# Fitting a nanobody to a PemK-like protein

How can a binder cover an oily patch that is bordered by negative charges and exposed backbone? That is the problem at this site on a bacterial PemK-like protein. Hydrophobic side chains need close-fitting neighbors, while polar groups need partners to replace the water they lose.

Target sequence: MKNAGDVVLMPFPFTNLESSKKRPVLLLRKLDNSHDDWLVCMISSQLRQLDPDLDWVLSDSDPEFNNSGLKTSSVFRLSRIAVLDGSLLIGKLGEIPENQLSSLRHRIAD

Starting nanobody (VHH): DVQLQASGGGSVQAGGSLRLSCVASQNILSFFSMGWYRQVPGSQRERVALIAGDIIKYAGSVEGRFTISRDNAKNSIYLQMNNLKPEDSAVYYCRAAGSRIYWGQGTQVTVSS

Computed backbone of the complex, before any changes:
Amino acid sequence: MKNAGDVVLMPFPFTNLESSKKRPVLLLRKLDNSHDDWLVCMISSQLRQLDPDLDWVLSDSDPEFNNSGLKTSSVFRLSRIAVLDGSLLIGKLGEIPENQLSSLRHRIAD
Amino acid sequence: DVQLQASGGGSVQAGGSLRLSCVASQNILSFFSMGWYRQVPGSQRERVALIAGDIIKYAGSVEGRFTISRDNAKNSIYLQMNNLKPEDSAVYYCRAAGSRIYWGQGTQVTVSS
């Protein structure tokens, strides 16, 4: 079962040279259509690529980090969102709190 | 701003073949996925085929008969449709997904028994 706020592992097809590359993403919301389409943001451990206006850093010292399923401090890349097919989901790593999810969705709503 | 132009529909007898083409107005490497959907009147669009990087998925009803492919240099995807059946009759739509979803105009496929 997929829910908004889930941190999930998905194949990331836009890097063609690494055909089996798997990356964490945050499920932001399911699109209101008849398909299994999800608005997502990418999650990366590369902190120096941060967009200071939009991206959110989850530090491994933050209380919500433990439930995220992430292994290290990570950037949630709200500066680059995507629509992905939910059938590509490999597995759930964890989740973020509802209040944090609401905050992030507000940032991308402009 | 993103335009998807689908073509190649038509009428064929059952057992026949058609090849659909979809040309994008922009570099298709900028999308996360592309695909083919089909719709009969009174029903929702159903996904027929999906291509996302090196991952390809088909609807069970077309697997083994249809083949999706991509030509990055021509900004195009294709659907080779073999051994067509009357139940394959539908309007076929090209779709691309990036930061949002883009739909092409449909192309009619009619398979007569």
């Amino acid at each position: 079962m997929k829910n908004a706020g889930d941190v999930v592992l998905m194949p990331f097809p836009f890097t063609n040279l690494e055909s089996s590359k798997k990356r964490p993403v945050l499920l932001l919301r399911k699109l209101d259509n008849s398909h299994d389409d999800w608005l997502v943001c990418m999650i990366s451990s590369q902190l120096r690529q941060l967009d200071p206006d939009l991206d959110w850093v989850l530090s491994d010292s933050d209380p919500e980090f433990n439930n995220s399923g992430l292994k290290t401090s990570s950037v949630f890349r709200l500066s680059r969102i995507a629509v992905l097919d939910g059938s590509l989901l490999i597995g759930k790593l964890g989740e973020i709190p509802e209040n944090q999810l609401s905050s992030l969705r507000h940032r991308i709503a402009d | 701003d993103v335009q998807l132009q689908a073509s190649g529909g038509g009428s064929v007898q059952a057992g026949g073949s058609l090849r659909l083409s979809c040309v994008a107005s922009q570099n298709i490497l900028s999308f996360f996925s592309m695909g083919w959907y089909r719709q009969v009147p009174g029903s929702q669009r159903e996904r027929v085929a999906l291509i996302a990087g090196d991952i390809i998925k088909y609807a069970g009803s077309v697997e083994g008969r249809f083949t999706i492919s991509r030509d990055n240099a021509k900004n195009s995807i294709y659907l080779q449709m073999n051994n067509l059946k009357p139940e394959d009759s539908a309007v076929y739509y090209c779709r691309a997904a990036g930061s949002r979803i883009y739909w092409g105009q449909g192309t009619q496929v009619t398979v007569s028994s």

All structures and changes in binding here come from computation rather than measurement. Residues are numbered sequentially along each chain, without an antibody numbering scheme. Every edit is in the binder, and each design is compared with the parent, the best design so far. Edits carry forward only when a design becomes the parent.

## CDR1, CDR2 and their neighbors

Design 1. Is it correct to say that F32I outperforms the starting nanobody?

Result: Yes, it is predicted to bind better and becomes the parent. In CDR1, Phe32 lies against target Phe12, Phe14, Met42, Ala82 and Leu84. Ile32 keeps only Leu84, while binder Ala52 gains target Leu88. The smaller hydrophobic side chain may let the surrounding surface settle more comfortably.

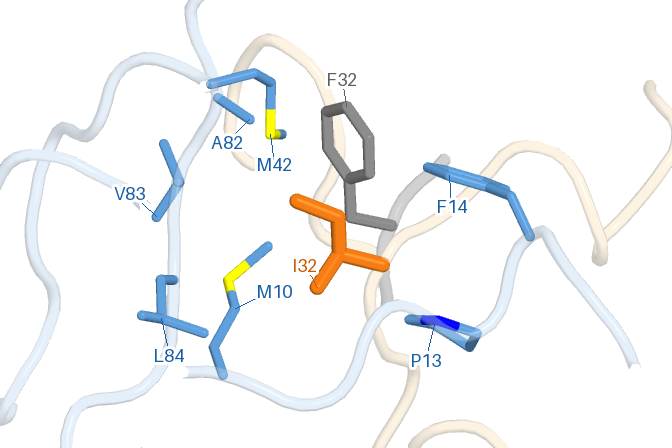
F32I near target Phe14, Met42 and Leu84, with the old side chain gray, the new one orange and target residues blue. Throughout, dashed lines are the polar contacts of just the one model drawn; the discussion ignores those that don't recur across predictions.

Design 2. What is the expected binding outcome of F31W with G98V?

Result: Probably much weaker binding. CDR1 position 31 trades a glancing contact with target Pro13 for one with Phe14. In CDR3, Val98 retains glycine's backbone hydrogen bond to target Val83. Both edits add bulk, but the contacts do not explain the loss.

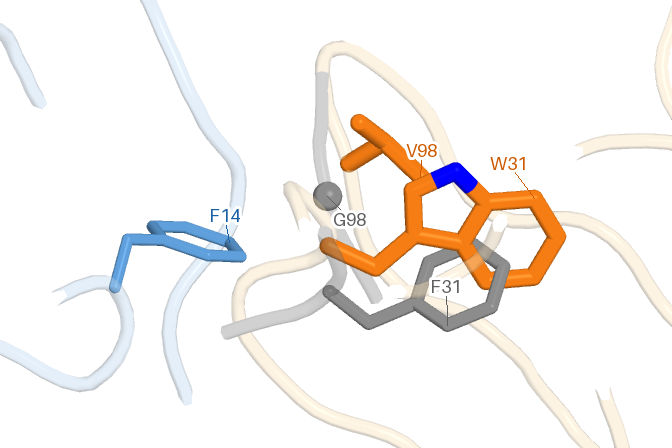
G98V and F31W, with target Phe14.

Design 3. Consider I32P with D54Q. Does the pair raise, lower or preserve binding?

Result: It lowers predicted binding. Pro32 adds target Phe14 to its Leu84 contact, and CDR2's Gln54 reaches target Ser19, where aspartate had no steady partner. However, binder Arg47 loses its hydrogen bond to target Ser87. Proline's rigidity could shift the fit, though neither edit is isolated.

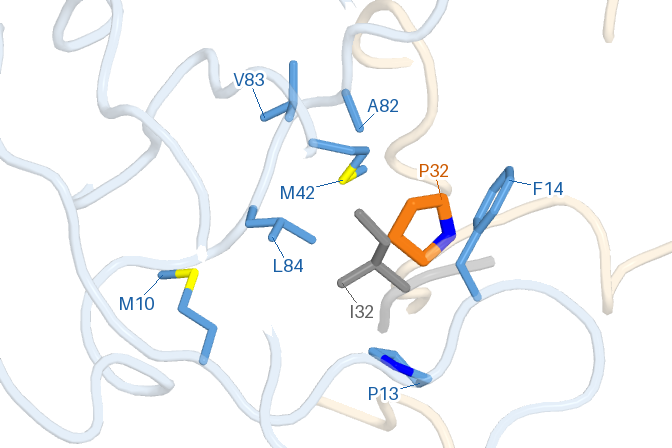
I32P near target Phe14 and Leu84.

Design 4. Would F31R with K57R hurt how this binder sticks?

Result: Yes, it is predicted to hurt badly. In the parent, Phe31 grazes target Pro13 and CDR2's Lys57 rests against target Ser87. The variant has no reliable modelled placement. Putting charge beside a nonpolar loop is a plausible cause, but either edit could contribute.

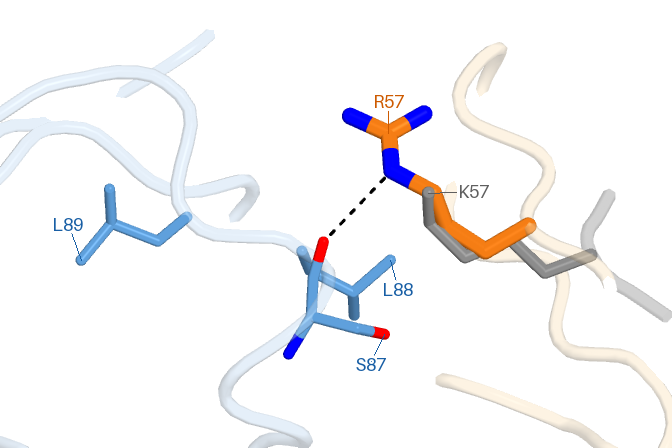
K57R near target Ser87 and Leu88.

Design 5. Does G53M outperform the parent?

Result: No, predicted binding is on par. Gly53 in CDR2 has no steady contact, whereas methionine reaches target Pro13, Ser19 and Ser20. There is apparently room here, but covering this partly polar surface seems to earn little.

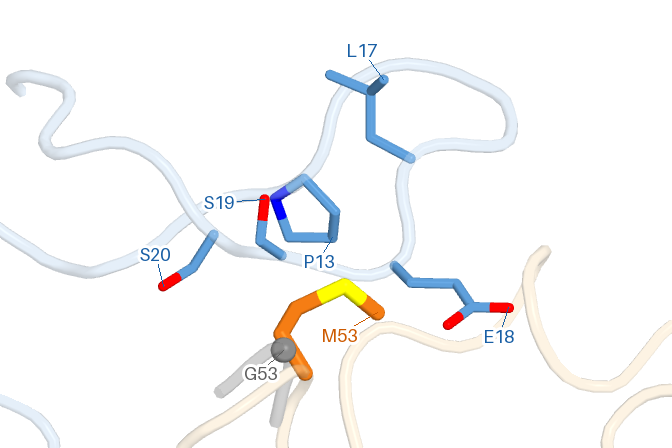
G53M near target Pro13, Ser19 and Ser20.

Design 6. What outcome is expected from G53S with D54G?

Result: Probably improved binding, making this the parent. Neither old residue has a steady contact. Ser53 now skims target Pro11 through Phe14, and both new residues brush Ser19. In CDR1, Leu29 gains target Phe14 and Thr15, and Phe31 forms a backbone hydrogen bond with Phe14. Moving the flexible glycine along CDR2 may help both loops settle, though the edits cannot be credited separately.

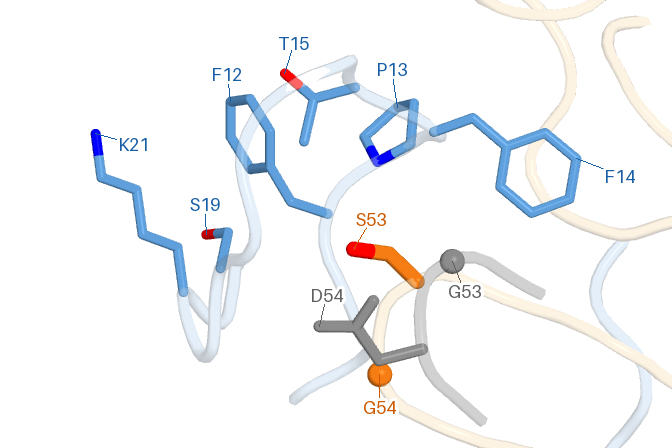
G53S and D54G near target Pro13, Phe14 and Ser19.

## The Val83 strand and the Phe14 loop

Design 7. Consider I101W. Does it raise, lower or preserve binding?

Result: It lowers predicted binding. Ile101 in CDR3 sits against target Val83, and tryptophan also covers Asp37, Leu84 and Asp85. The large ring may shield those carboxylates from water without compensating them.

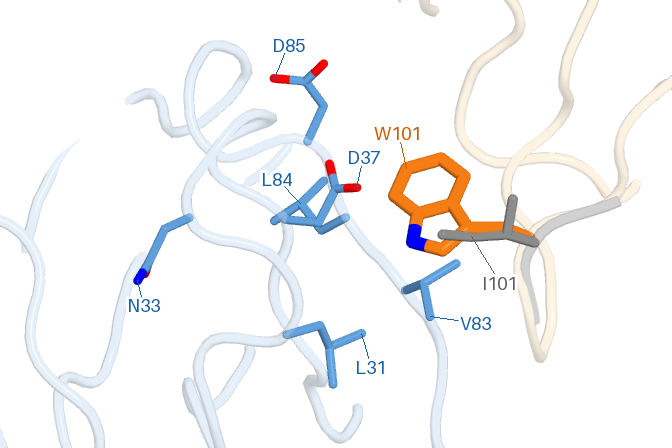
I101W near target Asp37, Val83 and Asp85.

Design 8. Would I32F with S53G hurt binding?

Result: Yes, a large loss is predicted. Ile32, which touches target Met10 in this parent, gives way to a ring against Phe12, Pro13, Ala82 and Leu84. Gly53 makes only faint contacts, as serine did. Binder Leu29 and Phe31 lose target Phe14, including the backbone hydrogen bond, suggesting that CDR1 is displaced.

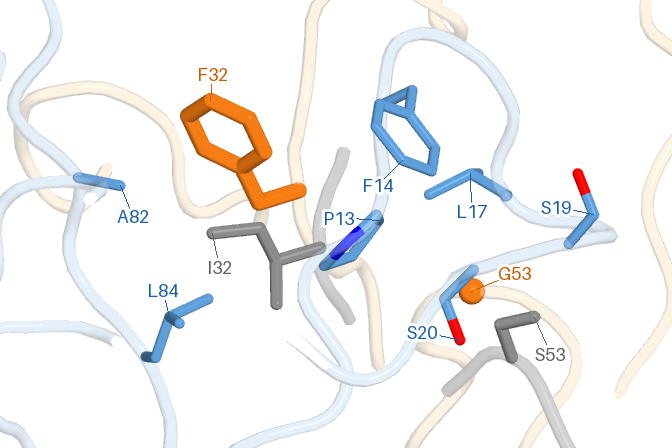
I32F and S53G near target Pro13, Phe14 and Leu84.

Design 9. Is it correct to say that I32F with S99N beats the parent?

Result: No, it is predicted to bind far worse. Phe32 exchanges target Met10 for Pro13, Phe14, Met42, Ala82 and Leu84. CDR3's Asn99, like serine, only grazes target Ile81 through Val83. Although binder Ser53 gains a hydrogen bond to target Phe12's backbone, Leu29 and Phe31 again lose Phe14. Together with design 1, this points toward the ring at 32.

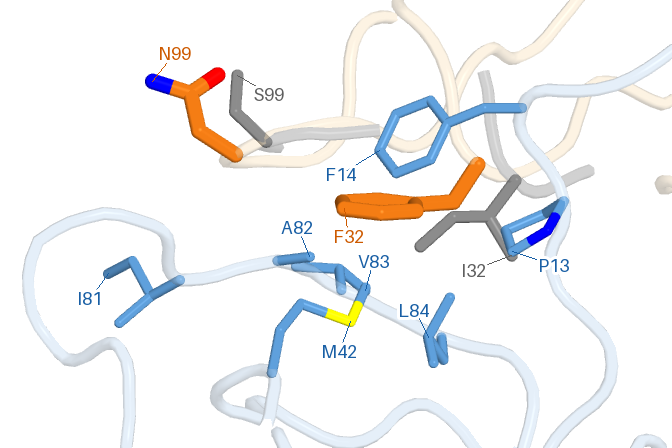
I32F and S99N near target Phe14, Ala82 and Leu84.

Design 10. What is the expected outcome of I32K with S33N?

Result: Probably far weaker binding. The parent's Ile32 meets target Met10, while neighboring Ser33 lightly touches target Phe14 and Leu88. No dependable pose emerges for the variant. Lysine's charge may suit this oily patch poorly, and asparagine may crowd it.

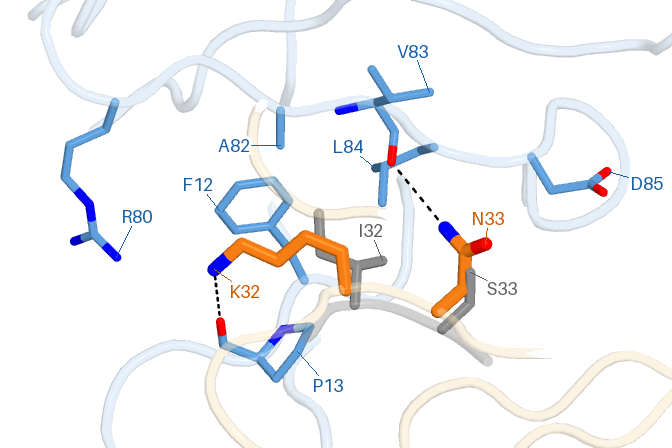
I32K and S33N near target Phe12, Pro13 and Leu84.

Design 11. Consider I51A with S99D. Does binding rise, fall or hold?

Result: It is predicted to hold about level. CDR2 position 51 brushes target Phe14 before and after, and position 99 stays loosely beside target Ile81 through Val83. Both appear peripheral, although opposing effects could cancel.

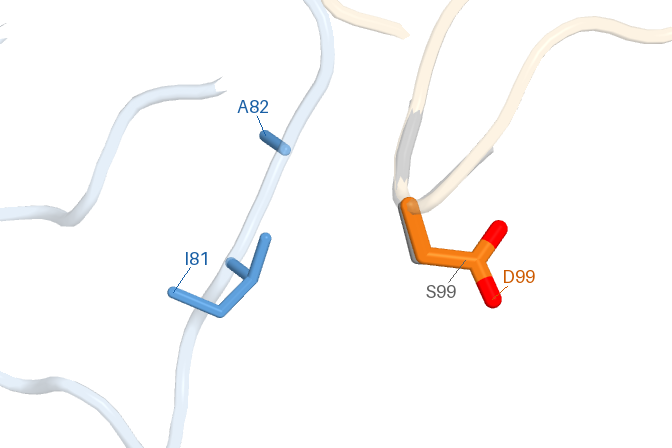
S99D near target Ile81 and Ala82.

Design 12. Would I28D with S99D hurt binding?

Result: No, it is predicted to help, and this becomes the parent. CDR1's Asp28 gives up isoleucine's faint contact with target Phe14, while Asp99 keeps serine's light contacts. Binder Leu29 and Met34 also lose target contacts, so packing does not explain the gain. Design 11 hints that I28D matters, but neither edit is tested alone.

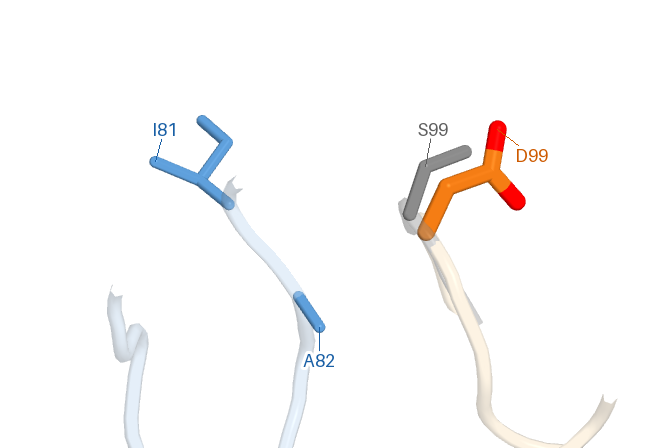
S99D beside target Ile81 and Ala82.

Design 13. Does I32F with S53G outperform this parent?

Result: No, predicted binding is far worse. Here Ile32 contacts target Met10 and Pro13, and Ser53 hydrogen-bonds to target Ser19's backbone. Neither replacement holds a steady contact. Binder Phe31 loses its hydrogen bond to target Phe14, and framework Arg70 loses that residue too, suggesting a wider disturbance.

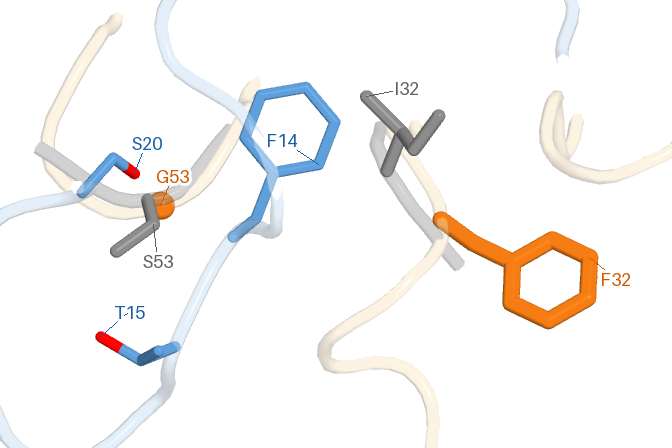
I32F and S53G near target Phe14, Thr15 and Ser20, with the old binder laid onto the new pose.

## The Leu88 helix and surrounding contacts

Design 14. What binding outcome is expected from L50K?

Result: Probably a steep decline. CDR2's Leu50 lies against target Asp85 and Leu88, while the lysine variant cannot be placed with confidence. Despite the nearby acid, this position seems to need a nonpolar side chain, perhaps because binder Arg47 already pairs with Asp85.

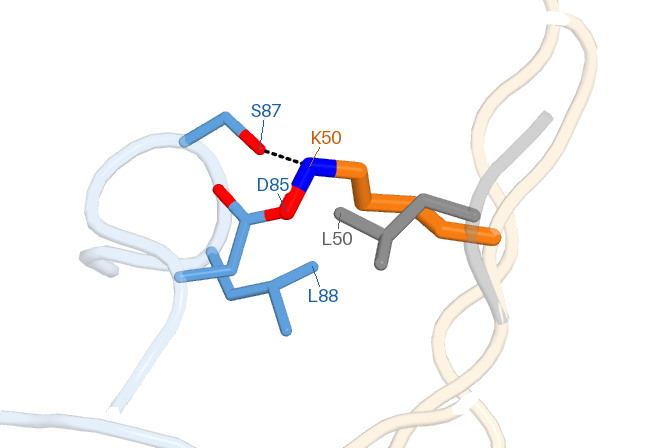
L50K near target Asp85, Ser87 and Leu88.

Design 15. Consider K57Y. Does it raise, lower or preserve binding?

Result: It sharply lowers predicted binding. Tyrosine meets target Ser87 just as lysine does, and binder Leu29 regains target Thr15. The edit swaps a flexible, charged chain for a ring, but the contacts leave the drop unexplained.

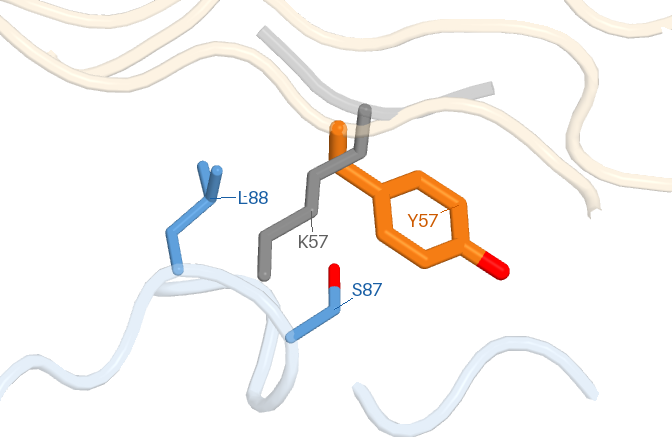
K57Y near target Ser87 and Leu88.

Design 16. Would F31H with A52G hurt binding?

Result: Yes, it is predicted to hurt greatly. The parent's Phe31 both rests on and hydrogen-bonds to target Phe14, while CDR2's Ala52 nestles against target Pro11 and Leu88. The variant's position is uncertain. A more polar ring and a missing methyl could each weaken hydrophobic packing.

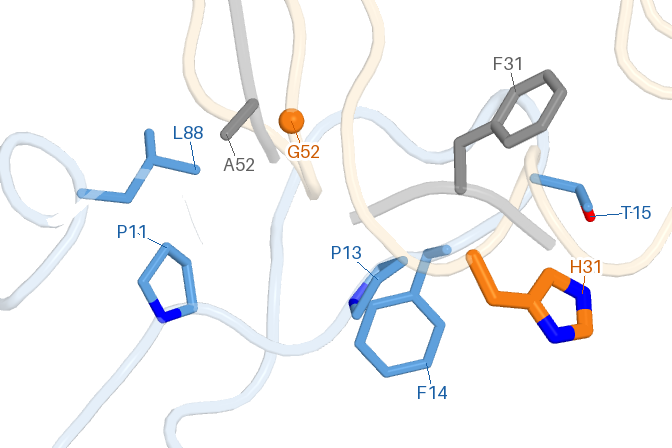
F31H and A52G near target Pro11, Phe14 and Leu88.

Design 17. Is it correct to say that S33P with R95L outperforms the parent?

Result: No, it is predicted to fall far short. In the parent, Ser33 skims target Phe14 and Leu88, and CDR3's Arg95 forms a salt bridge with target Asp37. The variant yields no trustworthy pose. Leucine cannot make that bridge, and proline may distort CDR1, so either could be responsible.

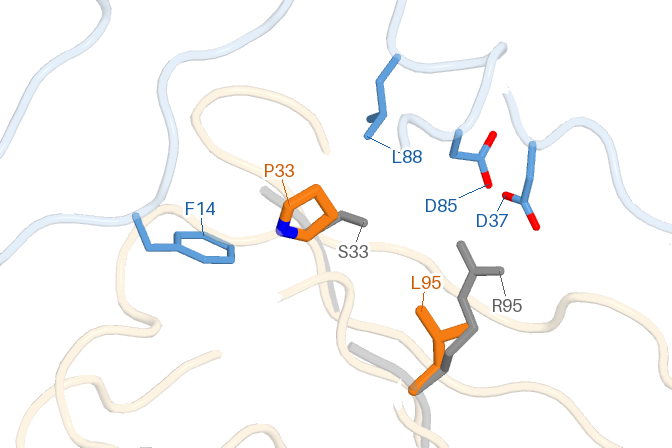
S33P and R95L near target Phe14, Asp37 and Leu88, with the variant laid onto the earlier design's pose.

Design 18. What is the expected outcome of S53G with A97D?

Result: Probably greatly diminished binding. Gly53 loses serine's hydrogen bond to target Ser19 and only brushes Phe12 and Phe14. CDR3's Asp97 presses a charge against target Val83, which alanine merely grazes. Binder Phe31 also loses its bond to target Phe14. Both edits plausibly cost something.

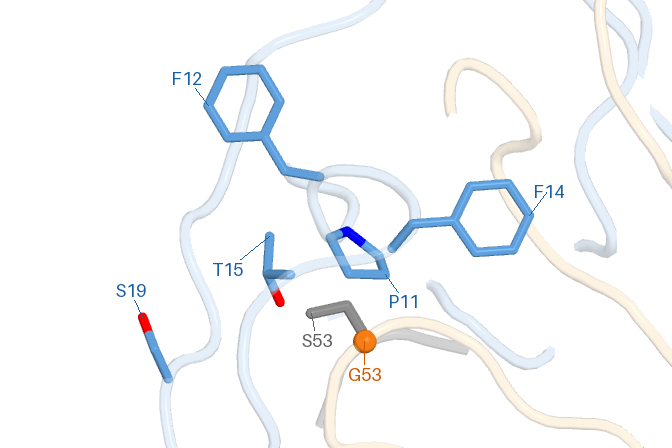
S53G near target Phe12, Phe14 and Ser19.

## The whole interface

Design 12 is the best overall, carrying I28D, F32I, G53S, D54G and S99D. It is predicted to bind far better than the start, with a confidently modelled interface.

Final nanobody: DVQLQASGGGSVQAGGSLRLSCVASQNDLSFISMGWYRQVPGSQRERVALIASGIIKYAGSVEGRFTISRDNAKNSIYLQMNNLKPEDSAVYYCRAAGDRIYWGQGTQVTVSS

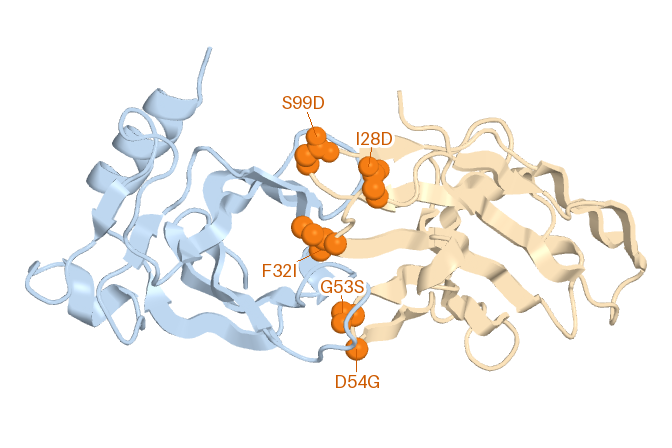
The final complex, with the target pale blue, the binder pale orange and side chains that differ from the start as orange spheres.

The predictions favor a snug hydrophobic center. Binder Phe31 meets target Phe14, and Ile32 meets Met10 and Pro13. Binder Leu50, Ala52 and Ile55 gather around target Leu88, while Ile101 covers Val83.

Around this center, the favored design supplies specific polar partners. Binder Arg47 and Arg95 pair with target Asp85 and Asp37, and Lys57 lies against Ser87. Binder Ser30 and Phe31 hydrogen-bond to the backbone of target Phe14, Ser53 to that of Ser19, and Gly98 to that of Val83.

Single edits argue against aromatic rings at binder positions 32, 57 and 101, and against lysine at 50. Paired edits suggest, less firmly, avoiding charge at 31, 32 and 97 and keeping Ser53 and Arg95. Overall, the predictions favor side chains that fit while preserving the backbone hydrogen bonds, even when a larger residue would touch more of the target.